The target is a DUF4252 domain-containing protein from Bacteroidales.

Target sequence: MKRIVWLLSFCLCCIWAEAQEGLQIAQLFDGRYAHRKDAVEVLVKGRKLKPYQLALFRSLTLQADLAEQRFIERLVEADAARATDKESGKVGGRLYYGFFCIPGEKSPFRYIFFKNKALTSPENPEITLVYMEGEATLEELKRMFE

Starting minibinder: MRREELREFFRELSEEEYREVERALRRSGFNVDGEAEDEPRTLVVPAVAAGHLIRGVDSELARRIFGGRRIIIE

Predicted starting complex, target first:
């Protein structure tokens, strides 16, 4: 029993790490929002990202209820704890926006951008989450999302 | 309507570049003239559209046009 449990846990970790490099937000891009008509997902990779000094760009934008907001917030905050450089802001103790730089494996850096418009405009409960890999500076990335 | 929204979203593309995007959307099964019942979940779009999608990811227009879709840029 214990050996089987350990093997299953190890296999799940390996699959998960291969897909999304060990980040908690990776599960948000596994197709869970594919049925949502209020969600938009974008994937860009390759040479077309060179003007932005990026190798990978993935984004998810959706209209989120409170439970979804808290869930996504928790995942982002867990990954942000690994950040070596960050800029973020809170409203009422809740994460409102954040740019988080995490060390990369294939690229020098991995980046997470998060914004929850619900905290300042409850009628527009839009969450934007962006994952990127590349060499861009934090300032260059901030300009892309301003 | 959808066609007008698409042209506005991709307004900085030349006519030829926009036609390339439009053809790719149609190849994916996306109805550029209006909403349809059996539209695809995944759209493959050419590289010329990359800048617009990156800069417009957090826009109301993107949500109106592409809500419910995954966009892959080749």
């Amino acid at each position: 029993m214990k050996r089987i449990v350990w093997l299953l846990s190890f296999c799940l970790c390996c699959i998960w790490a291969e897909a999304q490099e060990g980040l908690q937000i990776a599960q948000l891009f596994d197709g869970r929002y594919a049925h949502r008509k209020d969600a938009v997902e974008v994937l860009v990779k390759g040479r077309k990202l060179k003007p932005y000094q990026l190798a990978l760009f993935r984004s998810l934008t959706l209209q989120a209820d409170l439970a979804e907001q808290r869930f996504i917030e928790r995942l982002v905050e867990a990954d942000a704890a690994r950040a070596t450089d960050k800029e973020s802001g809170k409203v009422g103790g809740r994460l409102y926006y954040g740019f988080f730089c995490i060390p990369g494996e294939k690229s020098p850096f991995r980046y997470i951008f998060f914004k929850n418009k619900a905290l300042t405009s409850p009628e527009n409960p839009e969450i934007t989450l962006v994952y990127m890999e590349g060499e861009a500076t934090l300032e260059e990335l901030k300009r892309m999302f301003e | 309507m959808r066609r007008e929204e698409l042209r506005e979203f991709f307004r900085e593309l030349s006519e030829e570049e926009y036609r390339e995007v439009e053809r790719a959307l149609r190849r994916s099964g996306f109805n550029v003239d209006g909403e349809a019942e059996d539209e695809p979940r995944t759209l493959v779009v050419p590289a010329v559209a990359a800048g617009h999608l990156i800069r417009g990811v957090d826009s109301e227009l993107a949500r109106r046009i592409f809500g419910g879709r995954r966009i892959i840029i080749e």

All the structures and binding outcomes here are computed, and none has been measured.

The first design, with binder mutations N31D and R41P, is predicted to be a weaker binder than the start. Both positions are in loops. N31 has no lasting contact with the target, whereas R41 lies against target A34 and H35 and hydrogen-bonds to the A34 backbone. Proline could not make that side-chain bond and would constrain the loop, but the variant cannot be placed reliably on the target, and either mutation could be responsible.

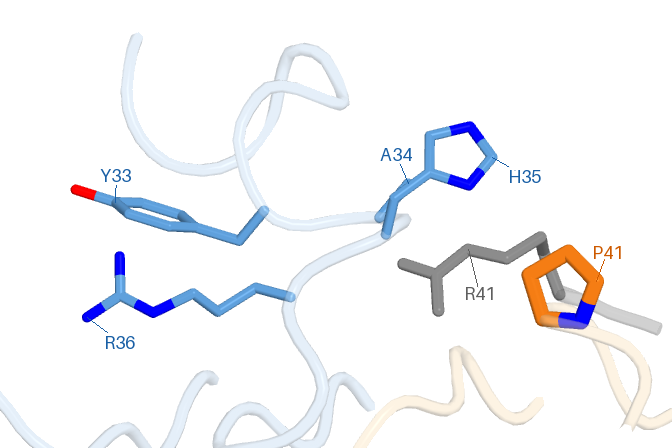
R41P beside target A34 and H35, with the old side chain in gray, the new one in orange and target residues in blue. Throughout, dashed lines are the polar contacts of just the one model drawn; the description keeps to bonds found in a majority of the models.

If R41L and R70F were made, binding would probably be compromised. R70, on the binder's second strand, rests against target E41 and forms a salt bridge with it. Two arginines that make polar contacts thus give way to hydrophobic side chains that cannot. That is a plausible cost, although the new pose is too uncertain to confirm it.

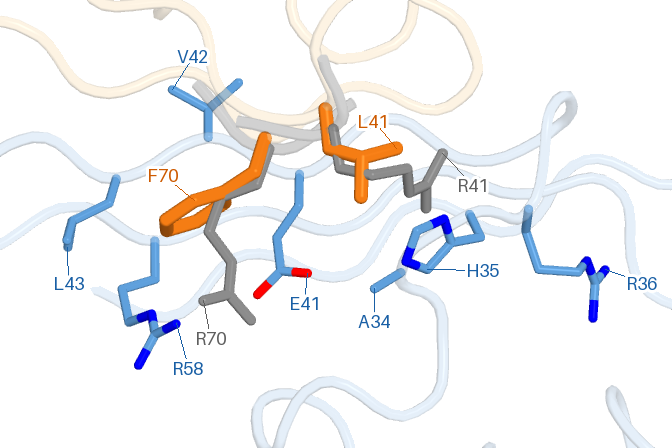
R70F and R41L, with target A34, H35, E41 and R58.

Against the start, the R41Q and G51D variant wins on predicted affinity by a wide margin. Q41 still leans on target H35 and hydrogen-bonds to it in place of A34. In helix 3, G51 only grazes target Y52, while D51 reaches it with a hydrogen bond, a natural pairing of carboxylate and tyrosine hydroxyl. Binder I54 also picks up target V44. The new bond is an attractive explanation, but neither mutation is tested alone. Both are carried forward in the best design so far.

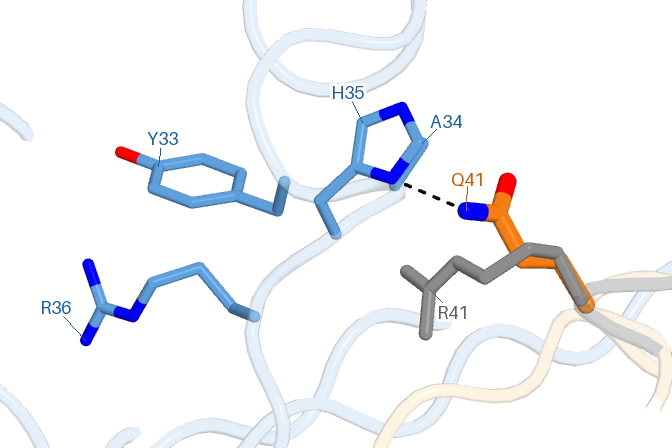
R41Q next to target A34 and H35.

For I54V with R69T, the predicted outcome is a large loss of affinity. I54, in helix 3, sits among the hydrophobic target residues V44, Y52, F57 and F145, and the shorter valine no longer reaches V44. On strand 2, T69 keeps the backbone hydrogen bond that R69 makes with target E41. Elsewhere, binder A50 loses target K48, and a salt bridge gained between binder R70 and target E41 evidently does not compensate.

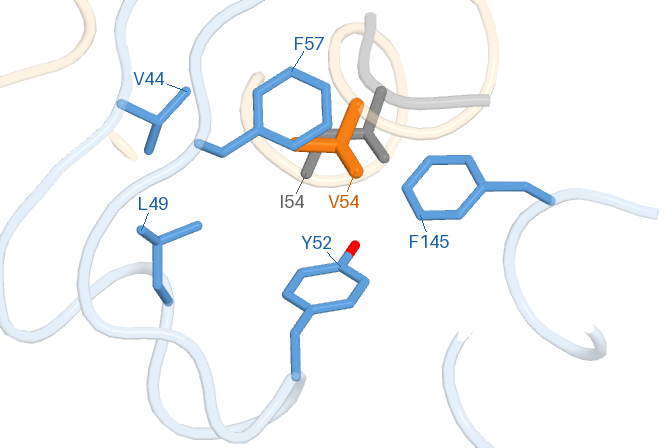
I54V among target V44, Y52, F57 and F145.

Combining A47W and G67M probably impairs binding severely. A47, in helix 3, touches target K48, and tryptophan extends that contact to G46. Binder G67 skims the target's R36 to V40 stretch from a loop, while methionine settles against K37 and D38. The added contacts do not explain the loss, though one or both sites may have little room for bulk.

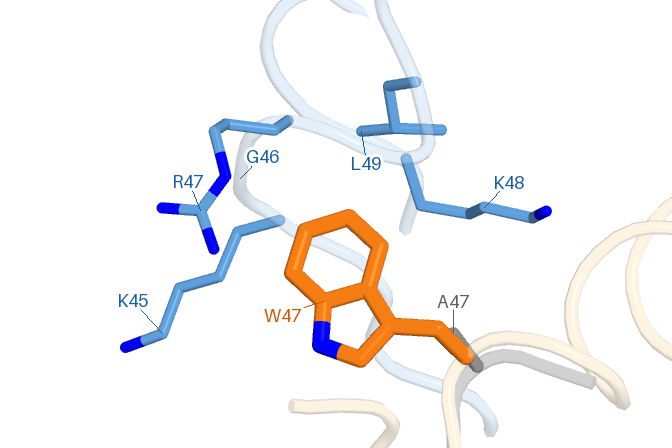
A47W alongside target G46, R47 and K48.

On its own, I54V behaves in the prediction as a much weaker binder than the best design so far. Valine here keeps only target F57, losing V44, Y52 and F145, and binder A50 again parts from target K48. This mutation is therefore enough to account for the earlier loss with R69T. Removing a single methyl group seems to leave the hydrophobic patch underfilled.

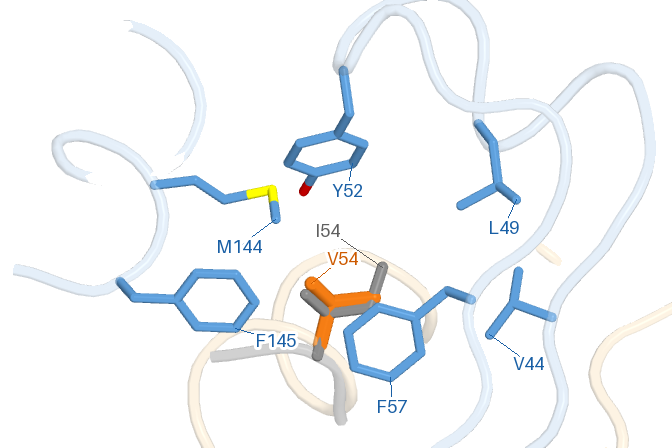
I54V with target V44, L49, Y52, F57 and F145.

With V57R, binding would probably improve. V57, in the loop after helix 3, contacts target S59 and makes a backbone hydrogen bond to target T61, yet the arginine finds no consistent partner. Binder D58 also loses target T128, and binder G68 its backbone bond to target K37. In exchange, binder S59 hydrogen-bonds to target E126 and binder R63 meets target D38. The benefit may be indirect, through a different seating of helix 4. V57R is kept.

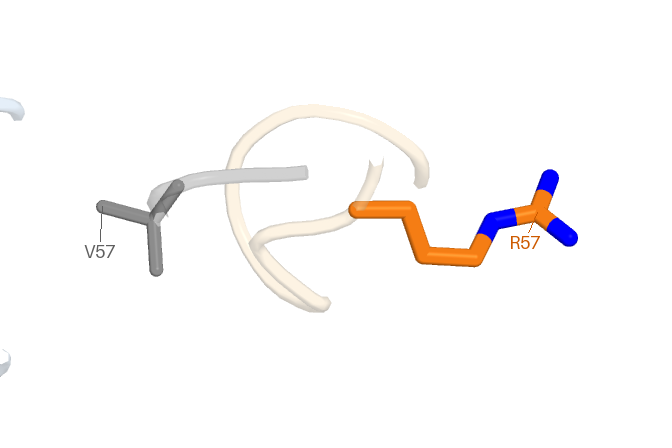
V57R, with the old binder laid onto the new pose and no target residue near enough to draw.

Against this new best design, the Q41D and I54L variant loses heavily on computed affinity. Q41 lies against target A34 and H35, and aspartate keeps H35 and hydrogen-bonds to it. Leucine retains the contacts of I54 with target V44, Y52 and F57 and adds L49, so the contacts offer no clear cause. Leucine's different branching might fit poorly, or the new charge at 41 might be unwelcome.

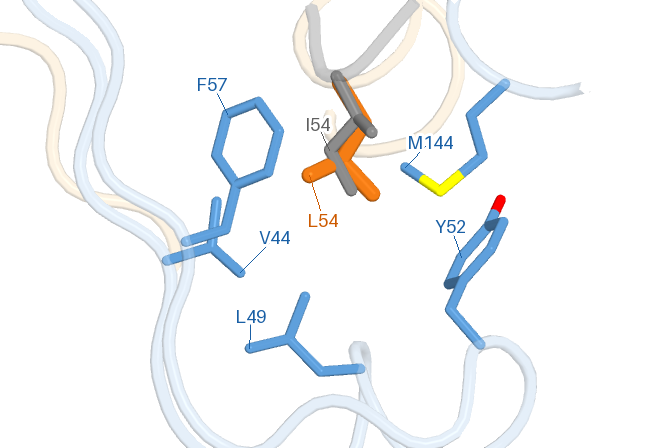
I54L among target V44, L49, Y52 and F57.

The prediction for G68V is a large drop in affinity. G68, in the loop leading into strand 2, makes backbone hydrogen bonds with target R36 and A39, and with valine there no dependable pose emerges. Glycine can adopt backbone angles that are especially difficult for a β-branched residue, and this loop may need them.

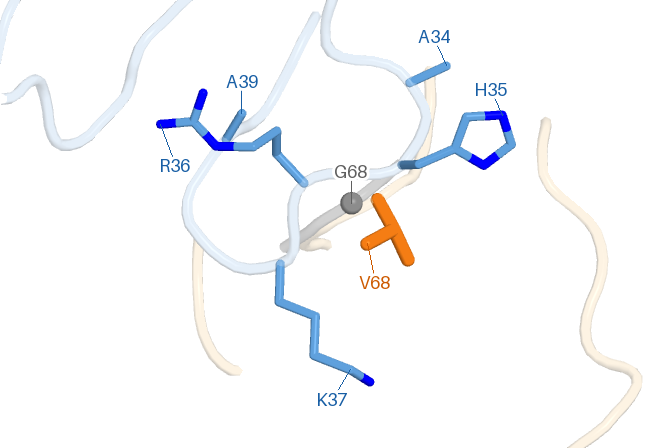
G68V near target R36, K37 and A39.

R69N probably weakens binding. Arginine and asparagine make the same backbone hydrogen bond with target E41, and the variant even adds contacts, from binder P40 to target H35 and from binder R63 to target V40 and E126. These do not explain the result. One possibility is that asparagine, a poor strand former, makes the paired conformation less favorable.

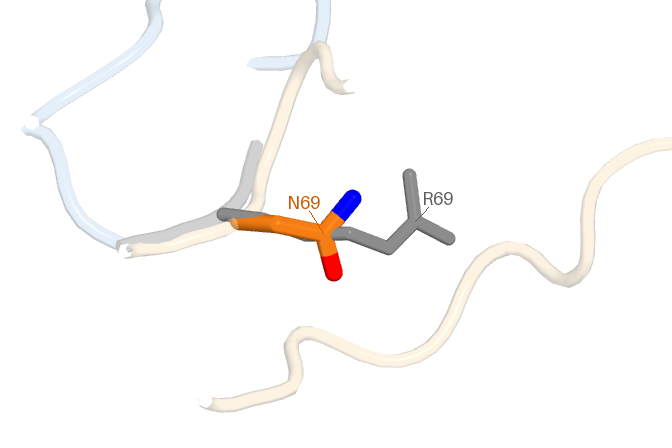
R69N, with no target residue within drawing range.

Variant G68W is modelled as a compromised binder. Tryptophan preserves glycine's backbone bonds to target R36 and A39 and lays its ring against H35, R36 and K37, while binder R63 gains target V40 and E126. The penalty is milder than with valine, consistent with a loop that prefers glycine and particularly dislikes β-branching.

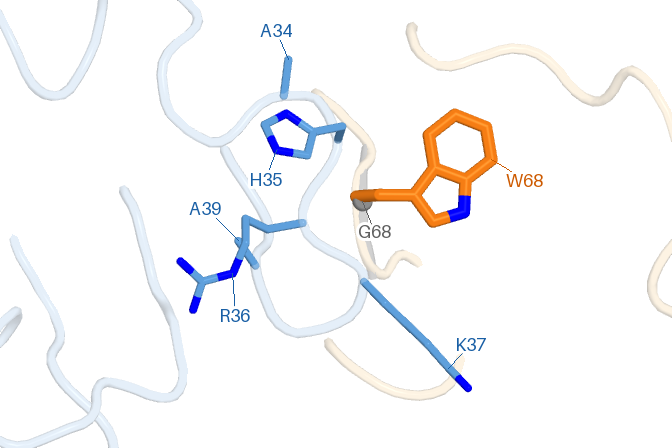
G68W beside target H35, R36, K37 and A39.

If R63K were made, binding would be expected to suffer. From helix 4, R63 touches target D38 and Q63 and forms a salt bridge with target E126. Lysine holds on to D38 alone. Since the charge is unchanged, the reach and broad hydrogen-bonding head of arginine are probably what matter.

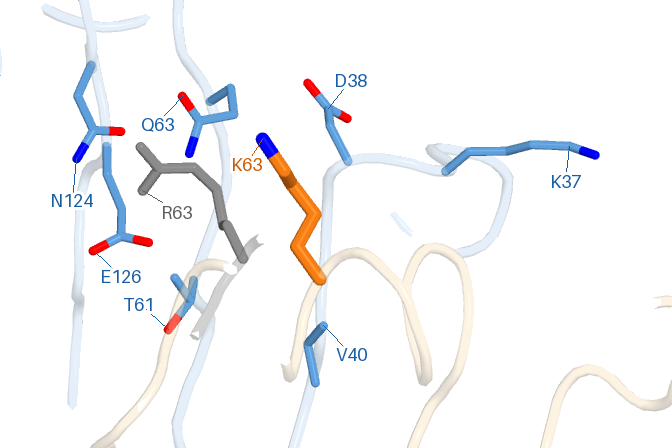
R63K with target D38, Q63 and E126.

Compared with the best design so far, the Q41R and G67E variant falls far behind on predicted affinity. Arginine only brushes target A34 and H35, where glutamine sits against them. E67 moves onto target K37 and D38, which glycine hardly engages. Meanwhile binder S59 loses its bond to target E126, and binder R63 loses target D38. A side chain at 67 may crowd helix 4 away, but as with G67M, a second mutation clouds the attribution.

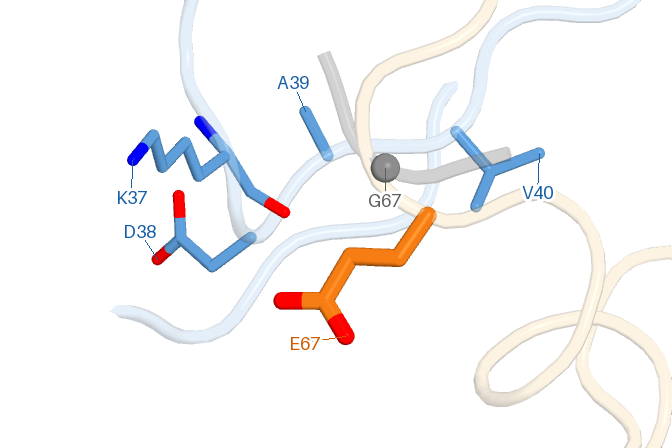
G67E next to target K37 and D38.

For A50D, the computed outcome is a steep loss of affinity. A50, in helix 3, has no persistent contact in the best design so far, and aspartate only approaches target K48, with no salt bridge. Neighboring binder D51 loses its hydrogen bond to target Y52, although binder R63 and I73 gain target V40 and V42, respectively. Adjacent carboxylates may repel each other and pull D51 out of position.

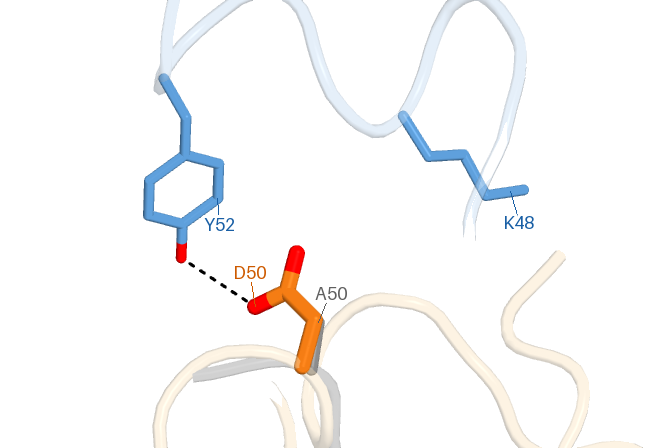
A50D near target K48 and Y52.

Q41S probably makes little difference to binding. Serine gives up glutamine's contacts with target A34 and H35 at no apparent cost, and the design is not carried forward. Those contacts seem dispensable, which hints that the earlier gain came from G51D, or from removing the arginine, more than from glutamine itself.

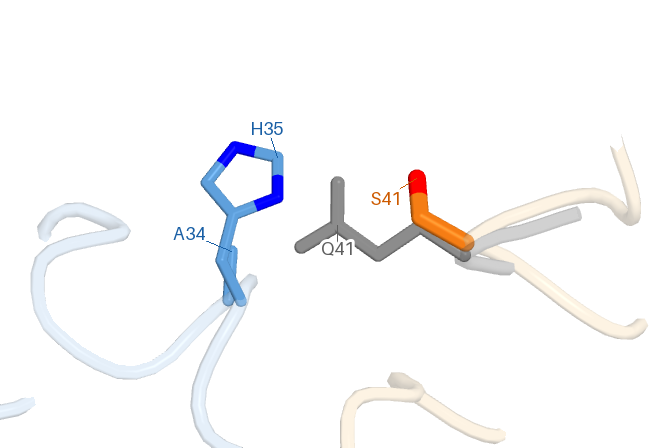
Q41S with target A34 and H35.

The I73W variant is predicted to bind far more weakly. I73, at the end of strand 2, pairs its backbone with target L43 and rests its side chain on target V44. Tryptophan keeps the pairing but trades V44 for target K48, which loses its contact with binder A47. The ring is probably too large for the space beside V44.

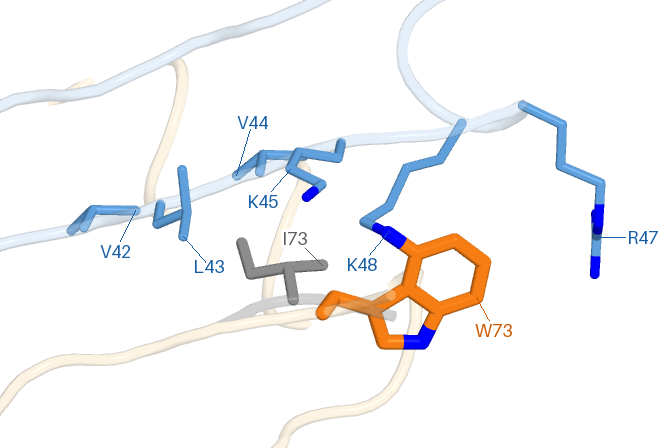
I73W alongside target L43, V44 and K48.

With E60S, binding would probably be about the same. E60, in helix 4, makes no regular contact with the target, and serine comes only fleetingly close to target E126. The position appears peripheral, and glutamate stays.

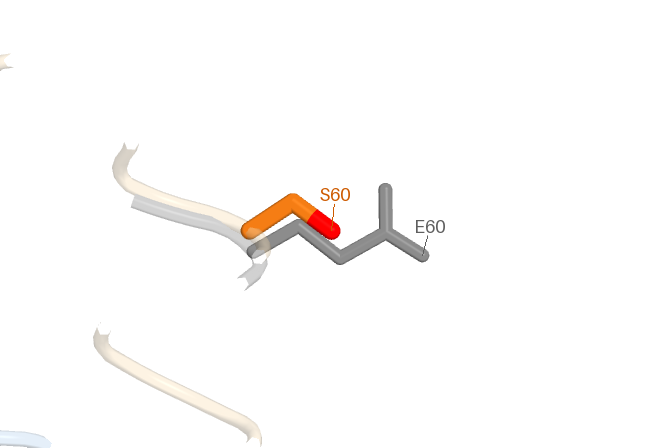
E60S, with no target residue close enough to show.

Against the best design so far, I73V wins on predicted affinity. Valine keeps the backbone bond to target L43 and the contact with V44, and also touches K48. In contrast to tryptophan, a compact β-branched side chain suits a strand and may let this end sit more snugly. The mutation is kept.

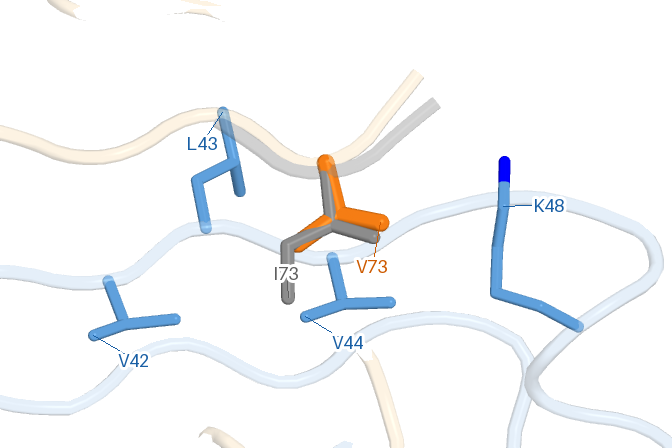
I73V alongside target L43, V44 and K48.

The best design overall carries R41Q, G51D, V57R and I73V. Its interface is modelled with confidence, and it is predicted to bind far better than the start.

Final sequence: MRREELREFFRELSEEEYREVERALRRSGFNVDGEAEDEPQTLVVPAVAADHLIRGRDSELARRIFGGRRIIVE

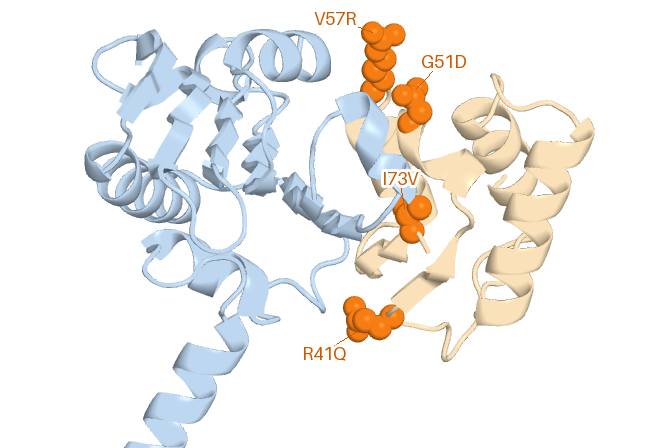
The whole final complex, with the target in pale blue, the binder in pale orange and the side chains that differ from the start as orange spheres.

The predictions favor a binder that pairs a strand with the target's E41 to L43 edge, through the backbones of binder residues 69, 71 and 73. Leading into that strand, they prefer glycine at 68, bonded to target R36 and A39. Arginine does better than asparagine at 69, and at 73 valine does better than isoleucine and far better than tryptophan.

On helix 3, they favor isoleucine at 54 to fill the patch formed by target V44, Y52 and F57, and probably aspartate at 51 to bond with Y52. On helix 4, they favor arginine at 63 reaching target E126, with arginine at 57 apparently helping indirectly. Binder positions 41 and 60 both tolerate serine.

They argue against shortening I54, placing aspartate at 50 or replacing G68. Bulk at 47, a side chain at 67 and leucine at 54 are also suspect, though each appears only alongside another mutation. Several designs touch more of the target and still lose predicted affinity, so fit and backbone geometry seem to count for more here than added contact.